User: The target is the bacterial transcription antitermination protein NusB.

Target sequence: MIYKPKAREDAFLILYQWEMKGEDPFALAEEYIRMKNIKYSERRRYVRKMVRTFMENWKEVDKILGQMVEDWDLDRLGYVERNILRVALTELMFLKVKNPKQAIFDYVKLTLKYAGKTPARFVNGVLGRFLRDKLSFA

Starting binder: MTKEEIADRIIAFLAENPEALRELSGFLGFLANMFSDYGGDLSKIPSELLREAVELSVAIADDSELNKAIAFVEEKEA

In silico complex, binder last:
């Protein structure tokens, strides 16, 4: 089922709007779902699950992200790569992903689409290191 | 050469030189992330995934990385 790559993009765009607007992320998610006329229930459920899971765990997600970028100021990242990394870490840390390398592939493609090749290289480096570190401890 | 032509050349090269995946991954870091667990054994990688990964790797590489990868391929083919 191809709904997960689309849901990953949806969740990223919702978090991007949340950071830019400062509005309720759950209201932004419902507005996004309505405006895009998302008809597949699995896609809608996954988008909501990703947004909820991030908002429930954002302190830990941002802490891990800060560690992965060696305490780089998160505010110095572009909004695109920061929110892609937030969604990616949320999924990899808290959701059962059967193929985490395919997920990283999707997030690097999203970064290339929305921010260009230099941010995409950065996201690839961060997510690759995260997966190697976490799988080594598991 | 266009990035598409570069990607096609690298894919064709890897078909004839599967052991070179490890060294190309040193120039094209996305390949390392995708295929480090395969030890250079292309038979365990679905061909469509390899193609997509090479295409993405070339798309995100800077000119220095592309030139090194191309030079490596040219040296091995000489």
């Amino acid at each position: 089922m191809i709904y997960k790559p689309k849901a990953r993009e949806d969740a990223f765009l919702i978090l991007y709007q949340w950071e830019m607007k400062g509005e309720d992320p759950f209201a932004l998610a419902e507005e996004y779902i309505r405006m895009k006329n998302i008809k597949y229930s699995e896609r809608r459920r996954y988008v909501r699950k990703m947004v909820r899971t991030f908002m429930e765990n954002w302190k830990e997600v941002d802490k891990i992200l800060g560690q992965m970028v060696e305490d780089w100021d998160l505010d110095r990242l572009g909004y695109v790569e920061r929110n892609i990394l937030r969604v990616a870490l949320t999924e990899l840390m808290f959701l059962k992903v059967k193929n985490p390398k395919q997920a990283i592939f999707d997030y690097v493609k999203l970064t290339l689409k929305y921010a260009g090749k230099t941010p995409a290289r950065f996201v690839n480096g961060v997510l690759g290191r995260f997966l190697r570190d976490k799988l080594s401890f598991a | 050469m266009t990035k598409e032509e570069i990607a096609d050349r690298i894919i064709a090269f890897l078909a004839e030189n599967p052991e070179a995946l490890r060294e190309l991954s040193g120039f094209l870091g996305f390949l390392a992330n995708m295929f480090s667990d395969y030890g250079g054994d292309l038979s365990k990688i679905p061909s469509e995934l390899l193609r997509e990964a090479v295409e993405l790797s070339v798309a995100i590489a800077d000119d220095s990385e592309l030139n090194k990868a191309i030079a490596f391929v040219e040296e091995k083919e000489a």

All structures and binding outcomes here are computed predictions, with no experiment behind them.

Is Glu52Leu/Ile60Asp in the binder a neutral change for binding?

Expert: No, it's predicted to be detrimental. Both edits lie in helix 4, one removing a charge and one adding a charge. Neither design docks convincingly, so contacts can't explain the difference. The starting binder remains the current lead.

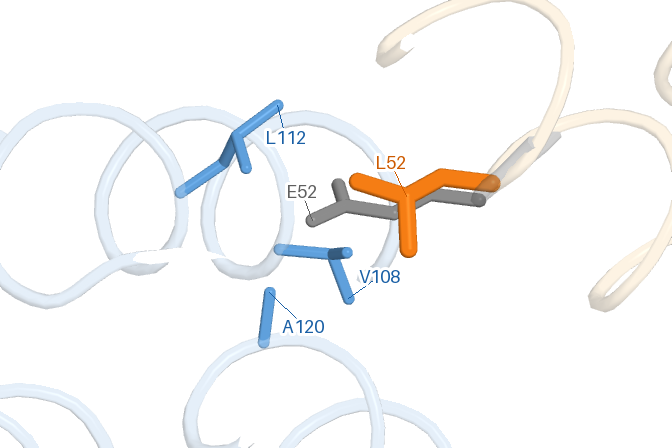
Glu52Leu near target Val108, Leu112 and Ala120, with the old binder overlaid on the new pose; old side chains are gray, new ones orange and target residues blue. Here and below, any dashes link polar atoms that lie close in one sampled model; the description keeps to bonds found in a majority of the models.

User: Does the binder bind better with Lys3Asn/Ala53His?

Expert: Yes, far better in the prediction, and this becomes the current lead. A well-defined complex appears, in which His53 on helix 4 hydrogen-bonds to target Gln102 and rests against target Phe105. Histidine offers both a polar group and a flat ring, which alanine lacks. Asn3 in helix 1 makes no lasting contact, so His53 is the likelier cause, though the edits arrive together.

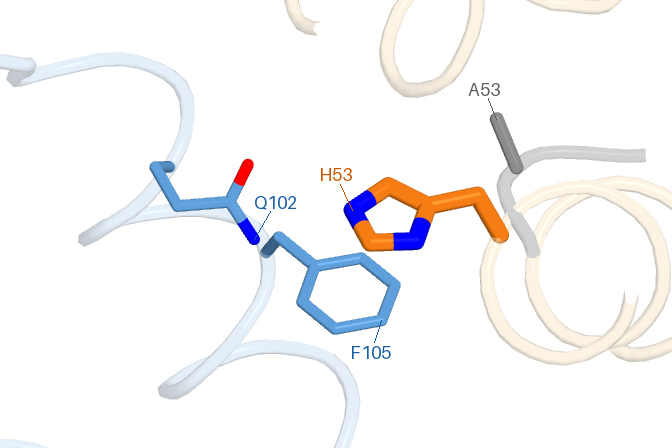
Ala53His beside target Gln102 and Phe105.

User: Would His53Trp/Asp62Trp hurt the binder's grip?

Expert: Yes, predicted binding weakens sharply, and no reliable pose remains. Tryptophan may be too large for His53's place between target Gln102 and Phe105. The other edit strips the charge from a loop residue that grazes target Arg121, so either could be responsible.

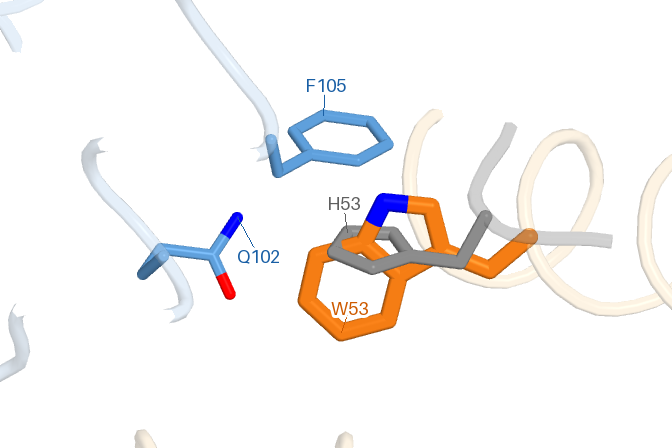
His53Trp on the earlier pose, with target Gln102 and Phe105.

User: Assume Gly40Glu/Leu56Ile were introduced. Is binding predicted to drop?

Expert: Yes, it's predicted to drop. Leu56 in helix 4 lies against target Phe105, Val108 and Lys109. Isoleucine, which branches nearer the backbone, loses Val108, although neighboring binder residues pick up contacts with target Lys109, Leu112 and Ala120. Loop position 40 stays clear of the target, but losing a flexible glycine could also matter.

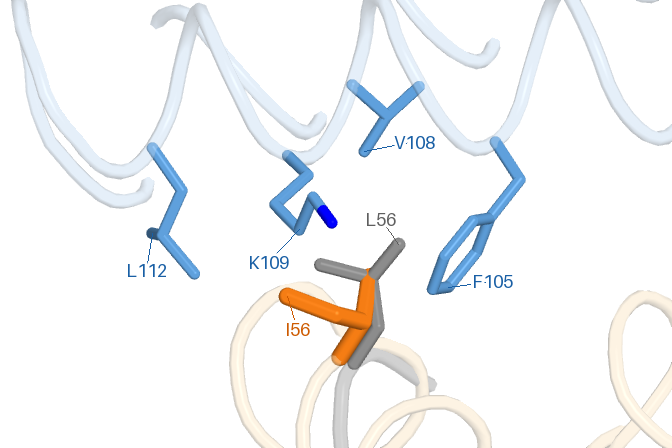
Leu56Ile among target Phe105, Val108, Lys109 and Leu112.

User: Does Gly29Tyr/Ile60Trp make the association less stable?

Expert: Yes, much less stable in the model, with no dependable docking. Gly29 in helix 3 just brushes target Lys101, and Ile60 nestles against target Val108 and Asn124. Large rings may crowd either spot.

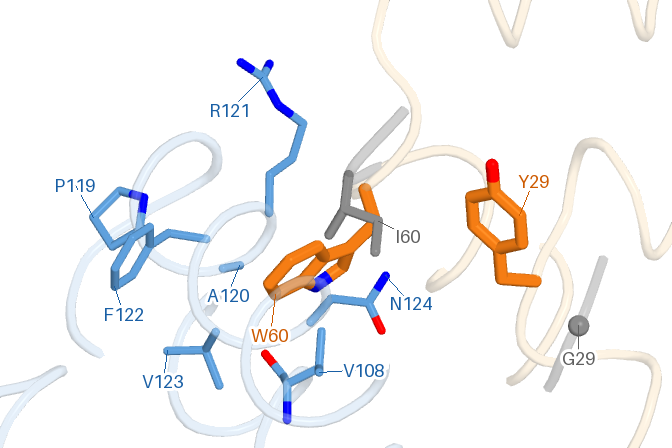
Ile60Trp/Gly29Tyr on the earlier pose, with target Val108, Arg121 and Asn124.

User: Would Phe30Leu/Leu56Met compromise the binder's hold?

Expert: Yes, severely, according to the prediction, which no longer settles on a complex. Phe30 in helix 3 covers target Lys101, Ile104, Phe105 and Val108, a patch shared partly with Leu56. Both replacements are hydrophobic, which suggests that shape matters too.

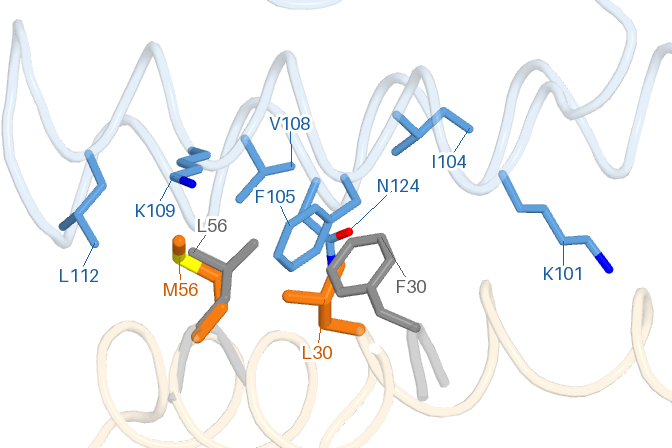
Leu56Met/Phe30Leu facing target Lys101, Ile104, Phe105, Val108 and Lys109.

User: Is Asp37Lys/Glu52Met neutral?

Expert: No, it's predicted to be highly detrimental, leaving the placement uncertain. Asp37 in helix 3 hydrogen-bonds to target Asn99, and Glu52 forms a salt bridge with target Lys109. This variant removes both carboxylates and puts a positive charge near a lysine-rich surface.

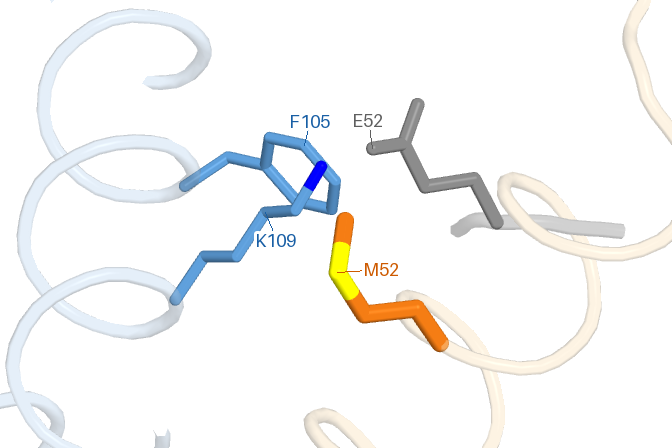
Glu52Met on the earlier pose, with target Phe105 and Lys109.

User: Does Ile60Tyr alone improve binding?

Expert: No, predicted binding is far worse, and the defined pose disappears. This single edit suggests that the space by target Val108 and Asn124 suits a compact aliphatic side chain better than an aromatic ring.

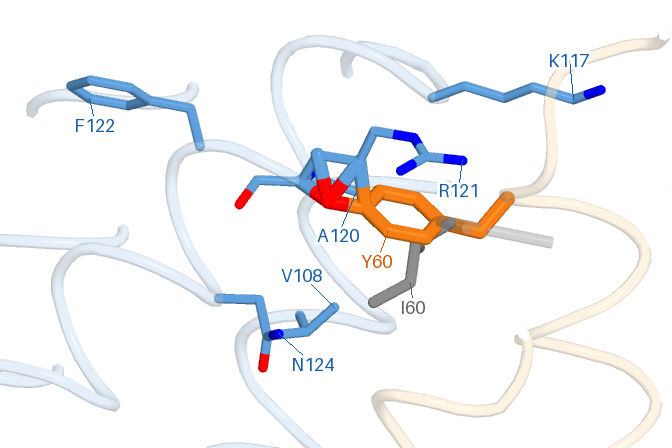
Ile60Tyr near target Val108, Arg121 and Asn124.

User: Would Glu52Ala/His53Ala hurt the grip?

Expert: Yes, it's expected to weaken it greatly, with no convincing complex left. Alanines can't supply the salt bridge to target Lys109, the hydrogen bond to target Gln102 or a ring against target Phe105. Asn3 is still present, so it isn't sufficient here.

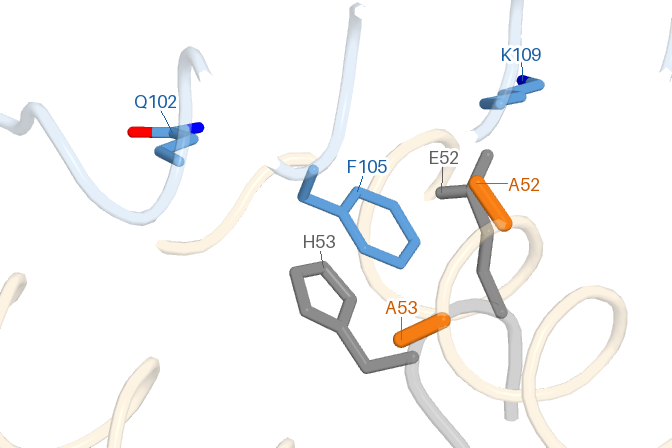
Glu52Ala/His53Ala opposite target Gln102, Phe105 and Lys109.

User: Suppose we introduce Phe30Tyr/Asn33Val. Does predicted binding drop?

Expert: Yes, it drops in the model, though the binder stays docked. Tyr30 gains a hydrogen bond to target Asn124 but leaves target Val108. Val33, also in helix 3, keeps asparagine's contact with target Lys101 but can't keep its hydrogen bond to target Asn99. The new bond apparently doesn't repay those losses.

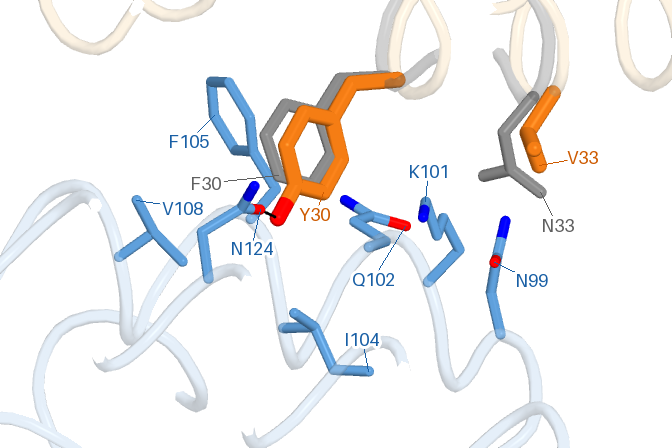
Phe30Tyr/Asn33Val with target Asn99, Lys101, Val108 and Asn124.

User: Does Glu52Pro destabilize the association?

Expert: Yes, the modelled association is far less stable and has no clear geometry. Proline removes the salt bridge to target Lys109 and may also distort helix 4, so charge needn't be the whole explanation.

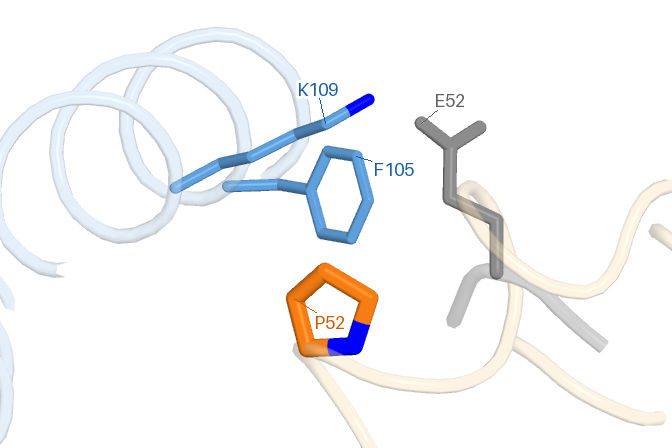
Glu52Pro on the earlier pose, with target Phe105 and Lys109.

User: Would Met34Leu/Ile45Val compromise the hold?

Expert: Unlikely; the hold is predicted to tighten, making this the current lead. Position 34 in helix 3 only skims target Gln102 before and after, and loop position 45 makes no regular contact. The contacts don't explain the gain.

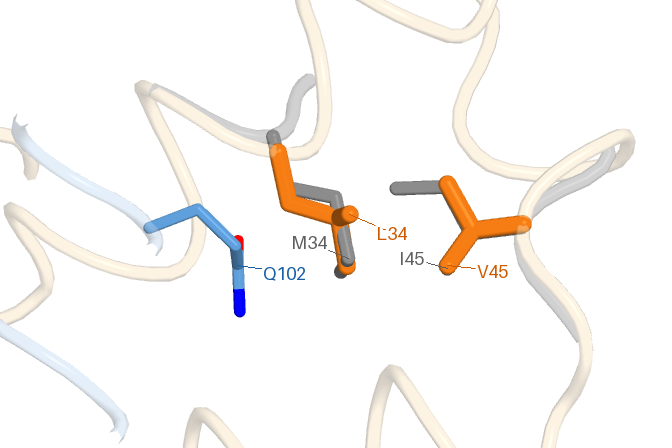
Met34Leu/Ile45Val, with target Gln102.

User: Is Glu52Asp/Ile60Val a neutral change?

Expert: No, it's strongly detrimental in the prediction. Asp52 keeps the salt bridge to target Lys109. Val60, however, sits against target Ala120 and Arg121, giving up Ile60's packing with target Val108 and Asn124 and its backbone hydrogen bond to Arg121. Binder Asp37 also loses target Asn99, and binder Asp62 loses its salt bridge to Arg121. Shortening these side chains may shift the whole binder.

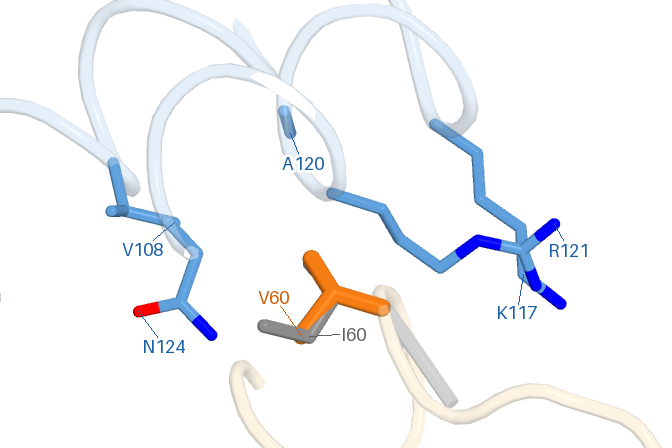
Ile60Val among target Val108, Ala120, Arg121 and Asn124.

User: Is binding better with Phe30Leu/Leu34Met?

Expert: No, it's computed to be far worse, without a trustworthy pose. Met34 restores a residue that allowed docking earlier, so suspicion falls on Leu30, which probably can't cover target Phe105 and Val108 as the ring does.

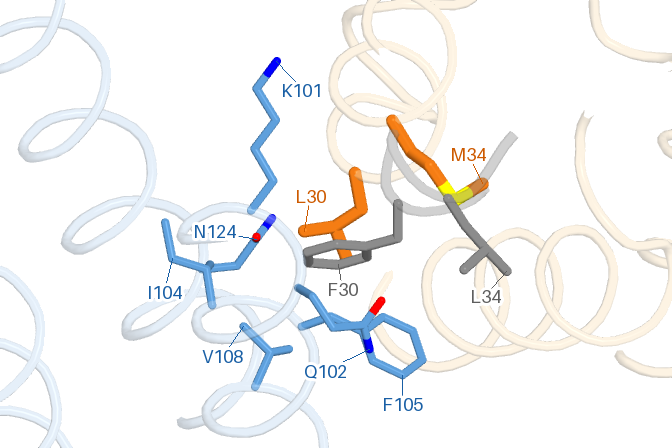
Phe30Leu/Leu34Met near target Lys101, Gln102, Phe105 and Val108.

User: Would Ser36Glu hurt the grip?

Expert: No, it's predicted to improve it, and this becomes the current lead. Neither residue at this helix 3 position holds a contact with the target. Binder Phe30 even loses target Lys101 and Ile104, and binder Asn33 its hydrogen bond to target Asn99. Glutamate might favor the helix or complement the site's positive charge, but the contacts give no explanation.

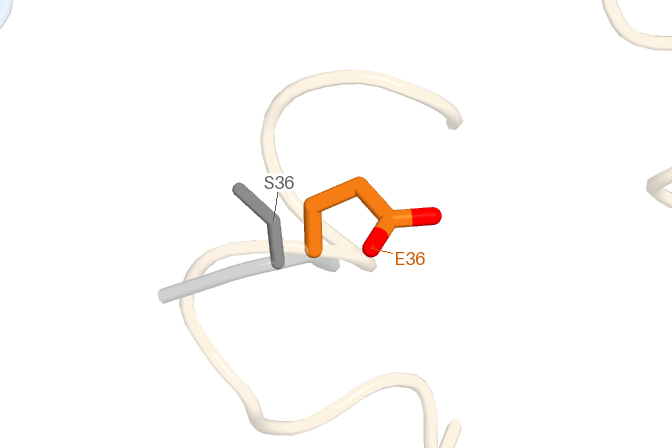
Ser36Glu, with no target residue close enough to draw.

User: Assume Asp37Gln/His53Tyr were introduced. Is binding predicted to fall?

Expert: Yes, it's predicted to fall steeply, with no secure docking. Both replacements can form hydrogen bonds, but they are longer and may not line up with target Asn99 and Gln102. Their effects can't be separated here.

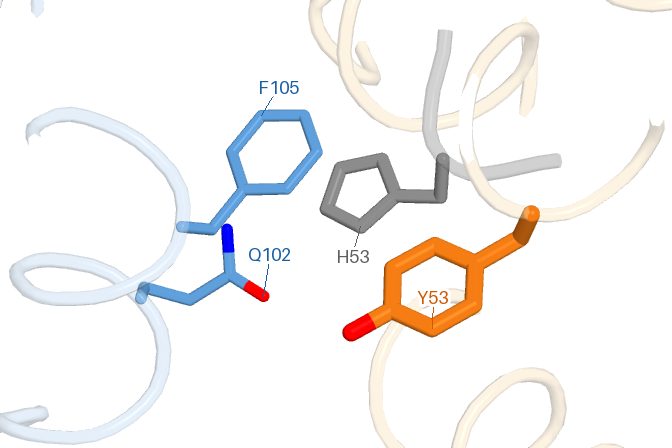
His53Tyr on the earlier pose, with target Gln102 and Phe105.

User: Does Asp37Glu make the association less stable?

Expert: Yes, far less stable by prediction, and the pose becomes unreliable. The charge is unchanged and the side chain is just one carbon longer, so the hydrogen bond to target Asn99 seems to need aspartate's short reach.

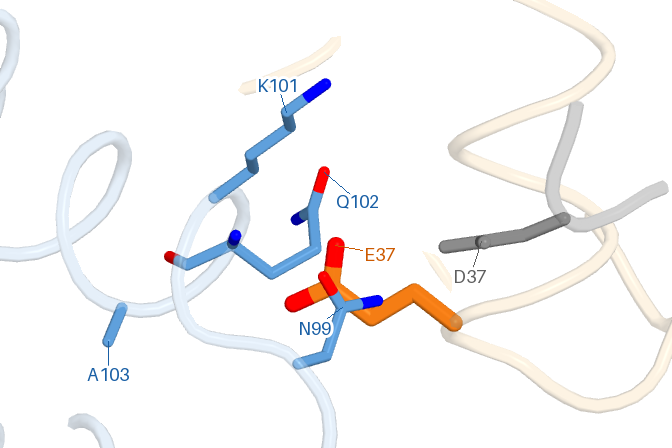
Asp37Glu on the earlier pose, near target Asn99, Lys101 and Gln102.

User: Would Gly29Ser/Phe72Tyr compromise the hold?

Expert: Unlikely; the predicted hold stays about the same. These positions, in helices 3 and 5, have no persistent target contact before or after, which fits their tolerance of modest changes. The current lead stays as it is.

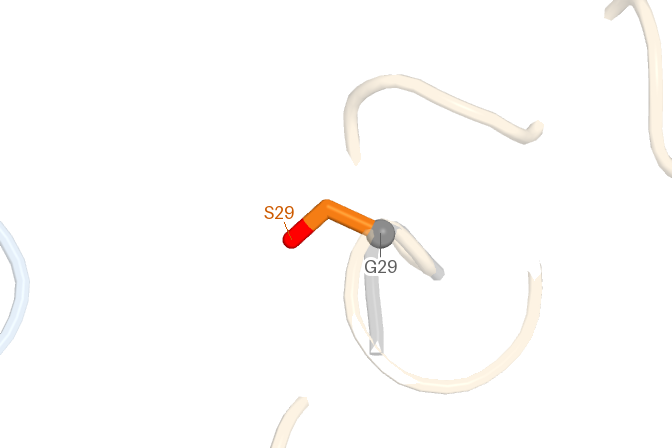
Gly29Ser, with no target residue within drawing range.

User: Is Leu49Glu/Lys68Glu neutral for binding?

Expert: No, it's predicted to be very detrimental. Neither position, in helices 4 and 5, engages the target, yet binder His53 loses its hydrogen bond to target Gln102. Leu49 lies one turn from His53, so a charge there may disturb its support, though Lys68Glu could contribute. Extra negative charge isn't automatically favored.

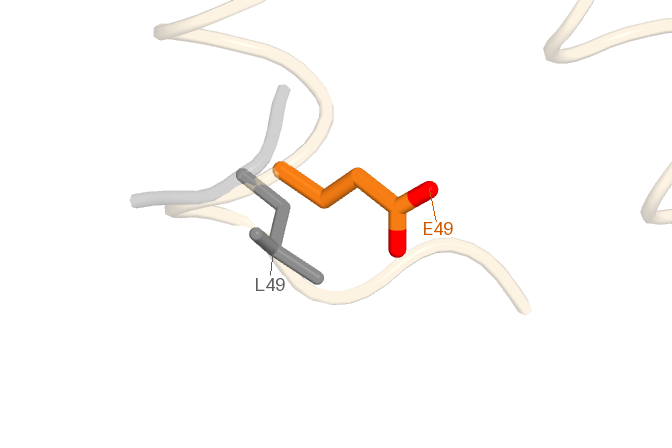
Leu49Glu, with no target residue nearby to show.

User: Which design is best overall, and what does this target want?

Expert: The best carries Lys3Asn/Met34Leu/Ser36Glu/Ile45Val/Ala53His. It has a confidently modelled interface and is predicted to bind far better than the start.

Final binder: MTNEEIADRIIAFLAENPEALRELSGFLGFLANLFEDYGGDLSKVPSELLREHVELSVAIADDSELNKAIAFVEEKEA

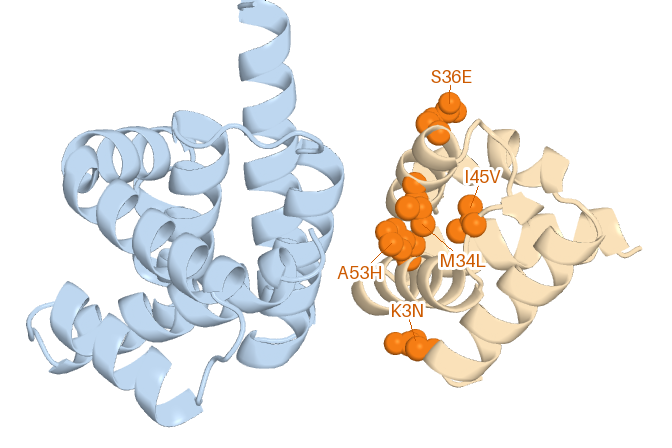
The final complex, with the target pale blue, the binder pale orange and side chains changed from the start as orange spheres.

The predictions favor a closely fitted hydrophobic center: binder Phe30 and Leu56 over target Phe105 and Val108, with Leu56 reaching target Lys109 and Leu112, and Ile60 against target Val108 and Asn124. Beside these, they favor histidine at 53, bonding to target Gln102 while lying on Phe105.

Around the center, they favor short, acidic Asp37 for target Asn99, Asn33 against target Lys101, and Glu52 for target Lys109. Binder Asp62 and Glu65 pair with target Arg121, while the backbones of binder Ile60 and Ala61 bond to target Arg121 and Lys117, respectively. Leu34, Val45 and Glu36 accompany predicted gains for unclear reasons.

The predictions disfavor a ring at 60, a longer side chain at 37 and proline at 52. Paired edits also argue against leucine at 30, larger rings at 53, and trimming or reshaping the hydrophobic center. At the main contacts, even chemically similar replacements tend to lower predicted binding.